The starting design is a 94-residue, largely helical minibinder that finds no well-defined position on its target, a recombinase domain-containing protein from unclassified Bosea. All structures and binding effects described here are computed, not measured in a laboratory.

Target sequence: MERALLEIFLEAAGALIDQLVEAGIHDPADIARRLNRRGFPCYGRPRWNALAVATVRRRRQRLAEAG

Starting binder: SKKEEIKKLVKEMKNEPSKKKRIDIGFKIVKLFSEVDDVDDLGEPLSEIMKDEDFVKVLKKAAKNPSSSKFNLAIGALFFAKKMHEKNGSFSLD

Backbone model:
């Protein structure tokens, strides 16, 4: 259960972060504020912060580089 | 009650041989999760539907597309997991 939910979280959060980056929003703290304002849940934390944004991006990037 | 309907649907999903029907039941369950205020006794039901690999695959695909109508249902599952974490401390990003 936890692994599947984590993977769903990484996909959904990563997709939203990518949309913000494509819109020109690159500051992880700004991204976190926008996710909090939208009410998007942060897995395992009470709210988004810059570290959580960076962690999500890093985990998705590591998976993309496996190969 | 919505909790009892969730438990009934979980049993139906577990016994359903059709992939398409199991996926449809899974999304009904997730929608009901988003409508309950209290997550007590719902951890096991959530765990059971997440064991269905066919449903998990479709849920992951929906999570990749914020424009999809099913994206909000995937987010509902995450809201439920967050509420469980806040209450029980059972989930971690790391």
């Amino acid at each position: 259960m936890e692994r599947a939910l984590l993977e769903i979280f990484l996909e959904a959060a990563g997709a939203l972060i990518d949309q913000l980056v494509e819109a020109g929003i690159h500051d992880p703290a700004d991204i976190a504020r926008r996710l909090n304002r939208r009410g998007f849940p942060c897995y395992g934390r009470p709210r988004w912060n810059a570290l959580a944004v960076a962690t999500v991006r890093r985990r998705r990037q590591r998976l993309a580089e496996a190969g | 009650s919505k909790k009892e309907e969730i438990k009934k649907l979980v049993k139906e999903m577990k016994n359903e041989p059709s992939k398409k029907k199991r996926i449809d039941i899974g999304f009904k369950i997730v929608k009901l999760f988003s409508e309950v205020d209290d997550v007590d006794d719902l951890g096991e039901p959530l765990s059971e539907i997440m064991k269905d690999e066919d449903f998990v695959k479709v849920l992951k695909k929906a999570a990749k597309n914020p424009s999809s109508s099913k994206f909000n249902l995937a987010i509902g599952a995450l809201f439920f997991a967050k509420k469980m974490h806040e209450k029980n401390g059972s989930f971690s990003l790391d």

Substitutions are always in the binder. Each mutant is built on and compared with the reference, the best design so far.

## Mutant 1

What does K60R do in helix 4?

Result: Predicted binding is essentially unchanged, and the starting design remains the reference. Arginine preserves the positive charge, and neither version docks reliably enough for contacts to be compared.

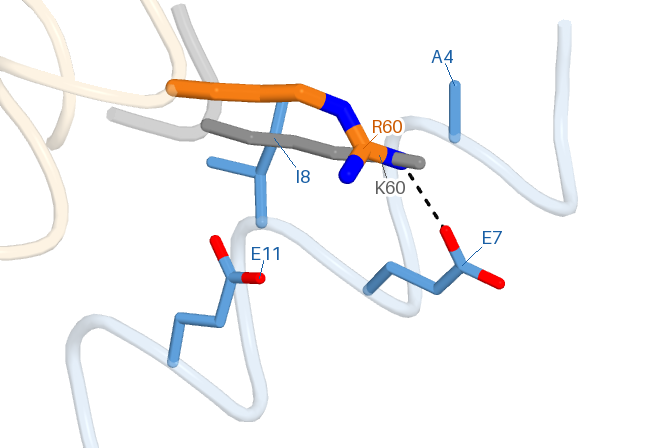
K60R near target Ala4, Glu7, Ile8 and Glu11, with the old side chain gray, the new one orange and target residues blue. Here and below, any dashes link polar atoms that lie close in one sampled model; the text follows the consensus of the predictions, so the two can differ.

## Mutant 2

How does I75V, in helix 5, fare?

Result: It is predicted to boost binding and becomes the reference. The binder now settles into place, with its Val75 against target Phe40. Valine is one carbon smaller than isoleucine and may fit more easily beside the ring.

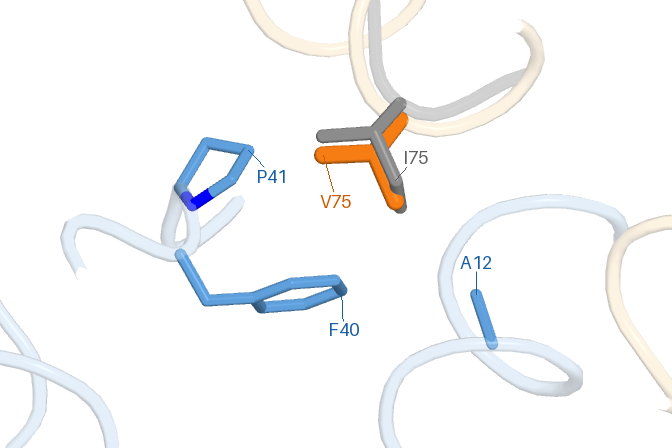
I75V beside target Ala12, Phe40 and Pro41.

## Mutant 3

What follows from F79K+D94Q, in helix 5 and the terminal loop?

Result: The modelled interface improves, and both substitutions are carried forward. Binder Lys79 rests on target Pro41, as phenylalanine did. Binder residue 94 gives up a salt bridge to target Arg45 and only grazes target Arg59. Binder His85 also leaves target Tyr43, and binder Leu93 leaves target Ala52 and Arg59. These losses do not explain the gain.

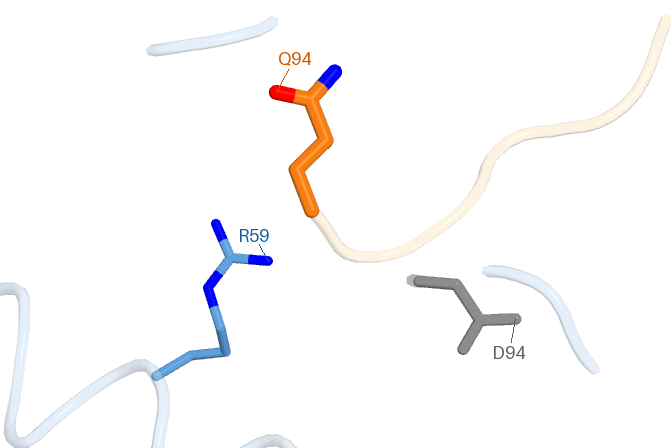
D94Q near target Arg59, with the old binder overlaid on the new pose.

## Mutant 4

What happens with P66S+L78W, in a loop and helix 5?

Result: The pair is predicted to diminish binding greatly and is dropped. In the reference, binder Pro66 lies against target Ala15, Leu16 and Gln19, and binder Leu78 against target Ile8, Phe9 and Tyr43. The mutant has no dependable placement. Tryptophan may overfill this hydrophobic patch, though the more flexible serine could contribute.

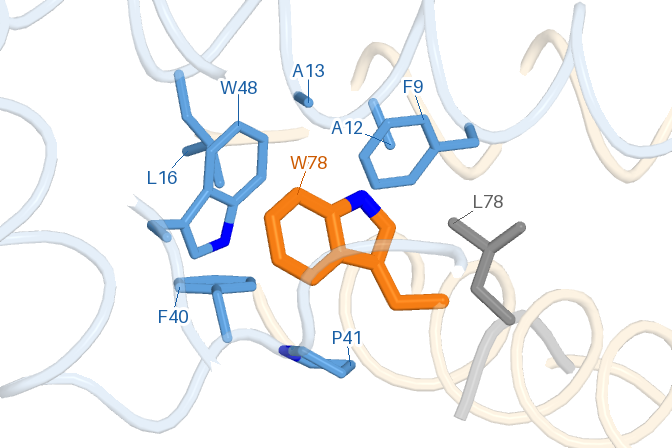
L78W among target Phe9, Ala12, Phe40 and Pro41.

## Mutant 5

How does the binder respond to L46Y+A63W, in helices 3 and 4?

Result: The modelled interface deteriorates severely, so the reference stands. Binder Leu46 previously met target Leu5, and binder Ala63 met target Ala12; now the docking is uncertain altogether. Either aromatic ring could be too bulky to lie against the target helix.

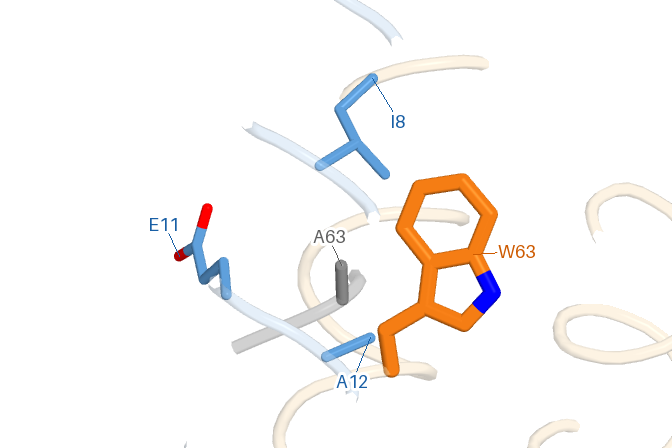
A63W facing target Ile8, Glu11 and Ala12.

## Mutant 6

What is the effect of A77L in helix 5?

Result: A large boost in binding is predicted, making this the reference. Binder Ala77 had no consistent partner, whereas leucine reaches target Leu5. Burying the two leucines together probably outweighs the contacts lost between binder Leu46 and target Leu5, and between binder Lys60 and target Ile8.

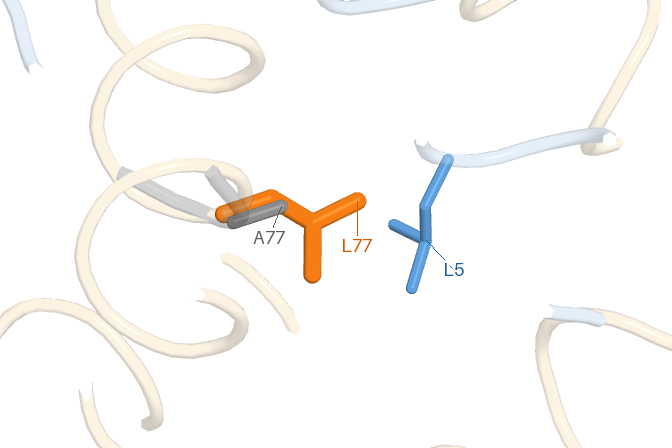
A77L next to target Leu5.

## Mutant 7

What does F71Y+A74V do within helix 5?

Result: The modelled interface improves, and both substitutions join the reference. Binder Phe71 lay against target Ala12 and Leu16. Tyrosine keeps the Ala12 contact and adds a hydrogen bond to that residue's backbone, presumably through its hydroxyl. Binder Val74 brushes target Ile8 and Ala12, where alanine made no lasting contact. Either change could supply the gain.

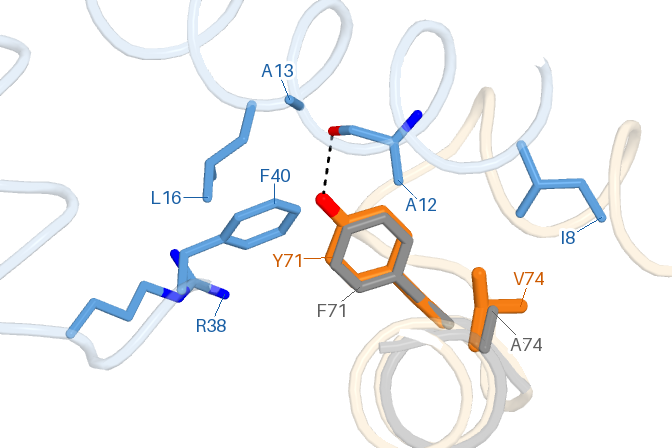
F71Y+A74V with target Ile8, Ala12, Leu16 and Phe40.

## Mutant 8

How does Y71K compare?

Result: It is predicted to diminish binding, so tyrosine stays. Lysine loses both the packing and the hydrogen bond at target Ala12 and finds no regular partner, although binder Leu93 gains contact with target Ala52 and Thr55. A flexible, charged chain seems a poor replacement for the ring.

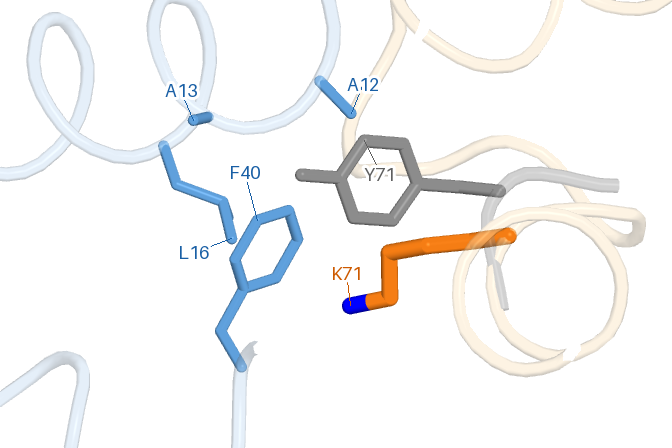
Y71K near target Ala12, Ala13, Leu16 and Phe40.

## Mutant 9

What comes of V56M+Y71L, in helices 4 and 5?

Result: The modelled interface deteriorates sharply, and neither substitution is kept. Binder Met56 skims target Ala4, as valine did, and also target Ile8. Binder Leu71 loses the hold on target Ala12 and only grazes target Leu16. Among other shifts, binder Leu77 parts from target Leu5. Hydrophobicity alone may be insufficient at position 71, but methionine could share the blame.

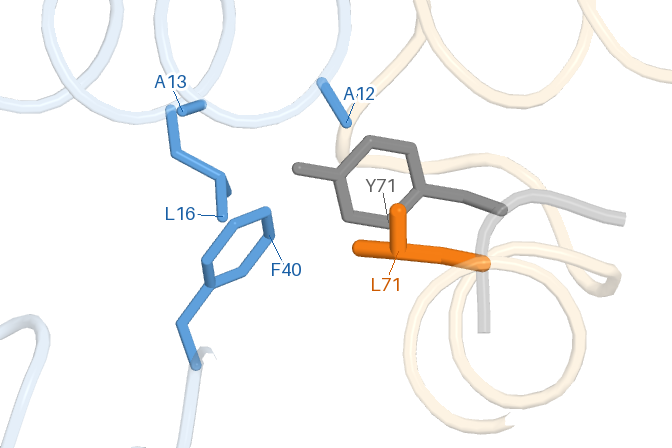
Y71L beside target Ala12, Ala13, Leu16 and Phe40.

## Mutant 10

What does K79T change in helix 5?

Result: The modelled interface holds about level, and the reference keeps lysine. The shorter threonine makes only glancing contact with target Pro41, suggesting that neither lysine's closer packing nor its charge matters much here.

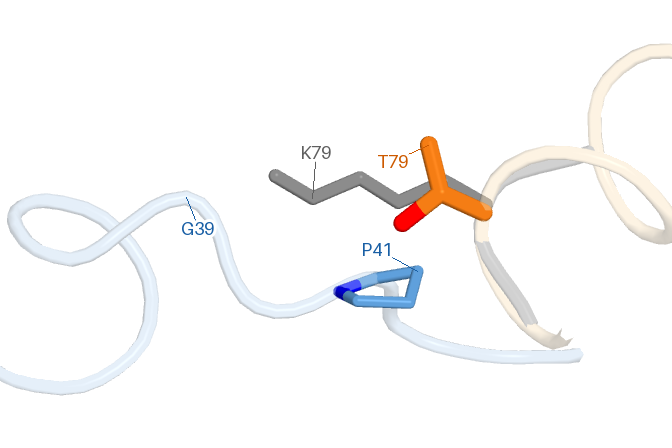
K79T near target Gly39 and Pro41.

## Mutant 11

How does A63M+F91M, in helix 4 and the terminal loop, fare?

Result: Predicted binding is greatly diminished, and the pair is set aside. Binder Met63 adds target Ile8 to alanine's partners, target Glu11 and Ala12. Binder Met91 retains target Tyr43 and adds target Glu2, but binder Leu77 loses target Leu5. A longer side chain at 63 may displace the binder, though this pair cannot isolate the cause.

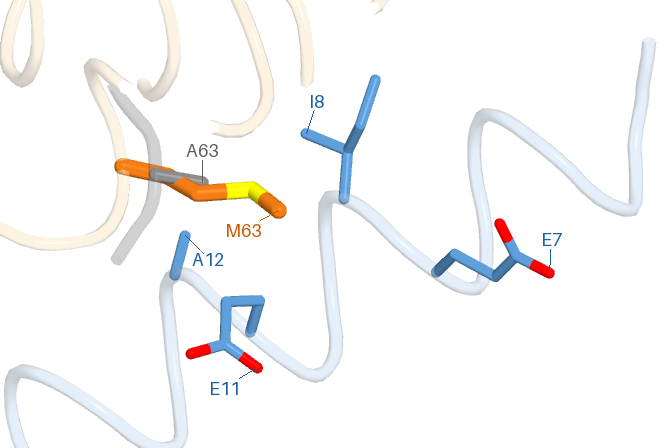
A63M facing target Glu7, Ile8, Glu11 and Ala12.

## Mutant 12

What happens with Y71E?

Result: The modelled interface deteriorates heavily, and tyrosine is retained. Glutamate forfeits the packing and hydrogen bond at target Ala12 and scarcely reaches target Leu16 and Arg38, while binder Leu46 returns to target Leu5. Losing the ring and placing a charge beside a largely nonpolar surface are both likely costs.

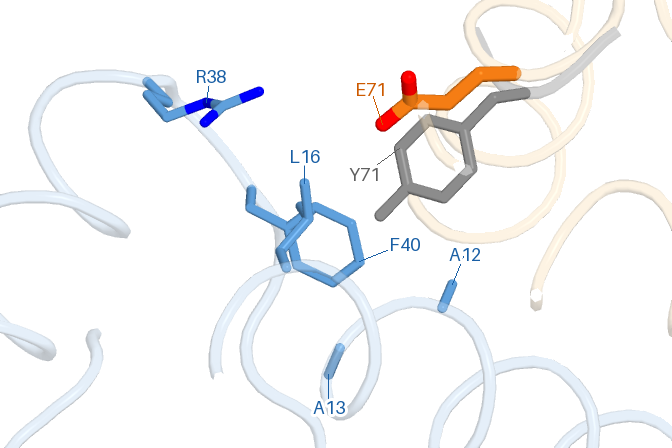
Y71E among target Ala12, Leu16, Arg38 and Phe40.

## Mutant 13

What is the effect of A63R?

Result: It is predicted to diminish binding greatly and is not adopted. Arginine keeps alanine's partners, adds target Ile8 and hydrogen-bonds to the backbone of target Glu7. However, binder Lys60 loses its salt bridge to that glutamate, and binder Met50 leaves target Ala4. Making room for arginine apparently disturbs the surrounding fit.

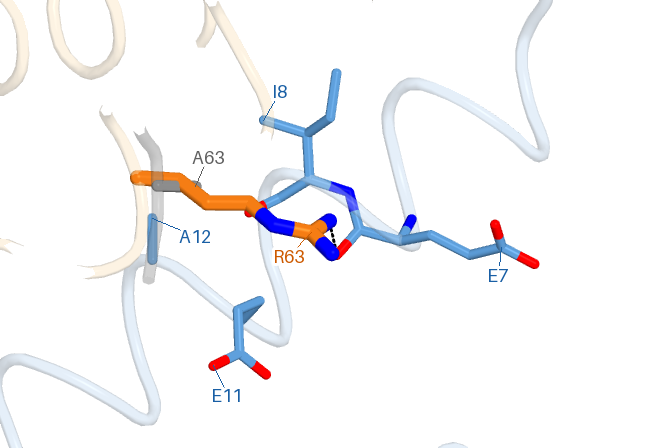
A63R alongside target Glu7, Ile8, Glu11 and Ala12.

## Mutant 14

What does the nonpolar substitution A63I do?

Result: The modelled interface deteriorates steeply, so alanine stays. Isoleucine touches target Ile8 as well as Glu11 and Ala12. Binder helix 3 gains contacts with target Glu2 and Leu5, but binder Lys60 slips off target Glu7, and binder Pro66 off target Ala15 and Gln19. With charged and nonpolar replacements both faring badly, size is the likely problem.

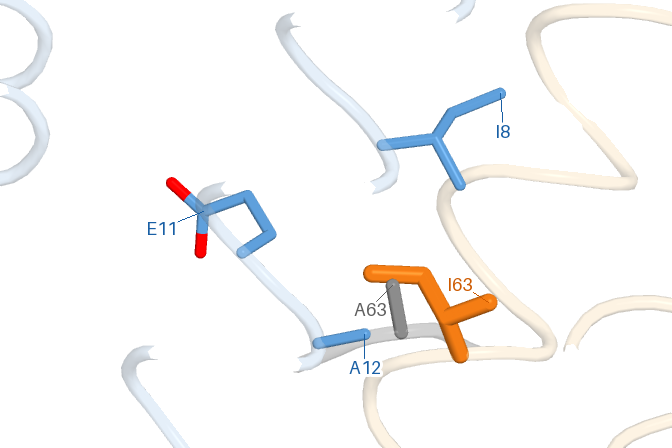
A63I opposite target Ile8, Glu11 and Ala12.

## Mutant 15

How does the loop substitution P66A compare?

Result: Predicted binding stays about the same, and the reference retains proline. Alanine keeps target Ala15 but no longer lies against target Leu16 or Gln19. A new hydrogen bond from binder Ser67 to target Gln19, and contact between binder Lys82 and target Pro41, may compensate.

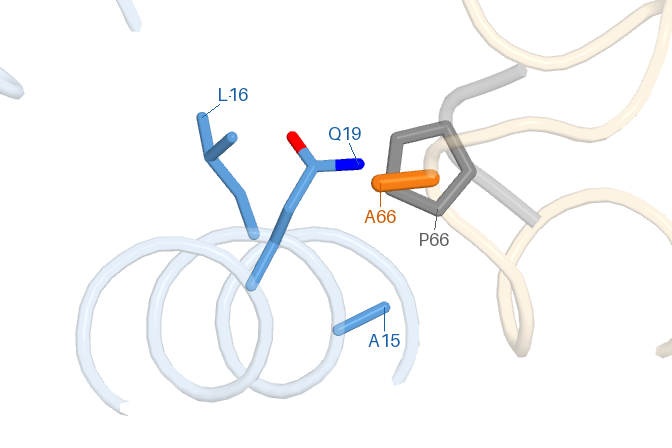
P66A near target Ala15, Leu16 and Gln19.

## Mutant 16

What follows from L59Y in helix 4?

Result: Binding is predicted to diminish sharply, leaving the reference as it is. Both side chains meet target Ile8, but with tyrosine, binder Lys60 shifts its packing from target Glu7 to Ile8, and binder Ala63 loses target Glu11. The larger ring plausibly pushes helix 4 out of position.

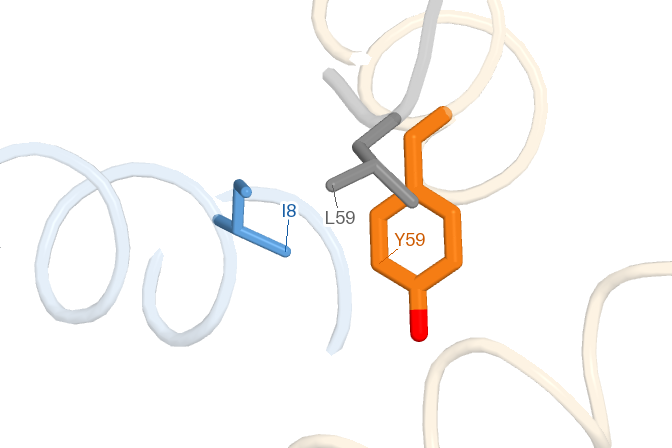
L59Y next to target Ile8.

## Mutant 17

What does L59A+L78V do in helices 4 and 5?

Result: The modelled interface is about as good as before, and the pair is not carried forward. Binder Ala59 only brushes target Ile8. Binder Val78 keeps target Phe9 and gains Pro41, but loses target Ile8 and Tyr43, including a backbone hydrogen bond with the latter. Neighbors may make up the difference, as binder Lys60, Val75 and Ala81 pick up target Ile8, Pro41 and Tyr43, respectively.

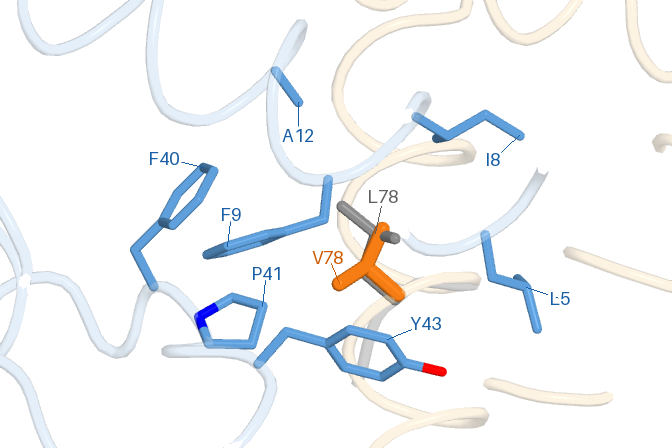
L78V among target Ile8, Phe9, Pro41 and Tyr43.

## Mutant 18

How does the binder respond to A63N+Y71K?

Result: The pair is predicted to diminish binding severely and is discarded. Binder Asn63 stays against target Ala12 and hydrogen-bonds to the backbone of target Ile8, but loses target Glu11. Binder Lys71 has no stable partner, and binder Pro66 leaves target Ala15 and Gln19. Because Y71K alone costs less, asparagine probably adds harm, again suggesting little room at 63.

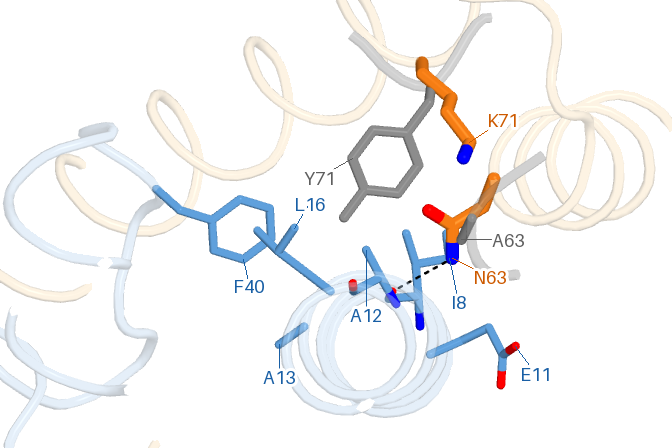
A63N+Y71K with target Ile8, Glu11, Ala12 and Leu16.

## Mutant 19

What comes of K64H+P66N, in helix 4 and the following loop?

Result: The modelled interface deteriorates greatly, and the reference is unchanged. Binder His64 replaces lysine's packing against target Glu11 with a hydrogen bond. Binder Asn66 trades proline's contacts with target Ala15, Leu16 and Gln19 for a hydrogen bond to that glutamine. Such bonds compete with water and may not repay the lost packing, though each substitution's share is unknown.

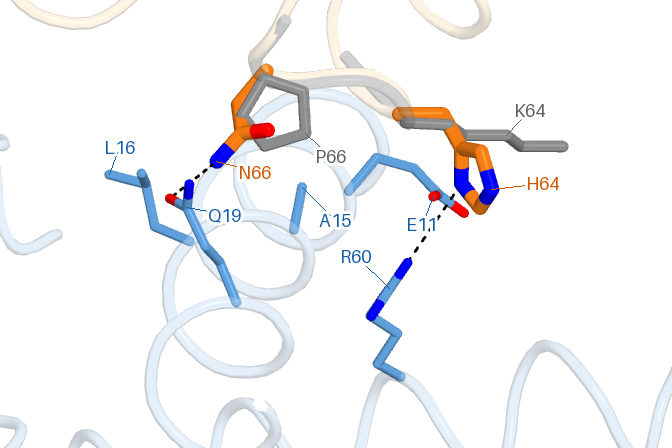
K64H+P66N near target Glu11, Ala15, Leu16 and Gln19.

## The best design and what the target favors

Mutant 7 is the best overall. It carries F71Y+A74V+I75V+A77L+F79K+D94Q, has a confidently modelled interface and is predicted to bind far better than the starting design.

Final binder: SKKEEIKKLVKEMKNEPSKKKRIDIGFKIVKLFSEVDDVDDLGEPLSEIMKDEDFVKVLKKAAKNPSSSKYNLVVGLLKFAKKMHEKNGSFSLQ

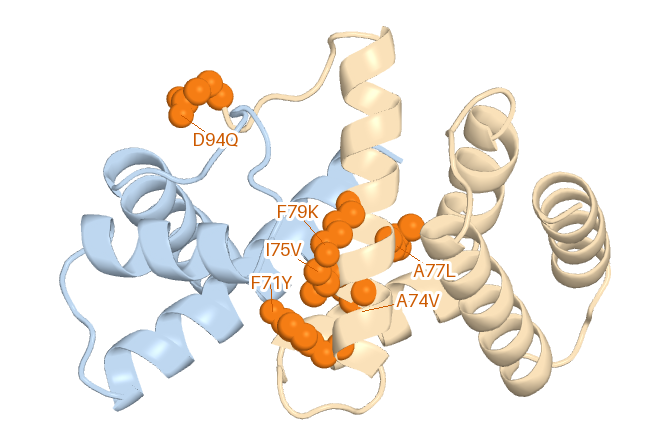
The whole final complex, with the target pale blue, the binder pale orange and side chains that differ from the start as orange spheres.

The predictions favor a binder that covers the nonpolar face of the target's first helix and the target loop from Phe40 to Tyr43. The clearest gains come from binder Leu77, long enough to reach target Leu5, and binder Val75, compact against target Phe40. At binder position 71 they favor tyrosine, which both packs against and hydrogen-bonds to target Ala12, over lysine or glutamate. At binder position 63, facing target Glu11 and Ala12, they favor alanine: every mutant with something larger there fares far worse.

Hydrophobic support in the model comes from binder Met50 on target Met1, Ala4 and Leu5, binder Leu59 on target Ile8, and binder Leu78, Phe91 and Leu93 around target Tyr43. Binder Lys60 adds a salt bridge to target Glu7, and binder Lys82 hydrogen-bonds to the backbone of target Cys42 and Arg45.

Smaller side chains appear tolerable at some sites, as in K79T, P66A and L59A+L78V. The predictions argue against added bulk at binder positions 59 and 63, and less certainly at 78, against charge at 71, and against new hydrogen bonds that come at the expense of close packing.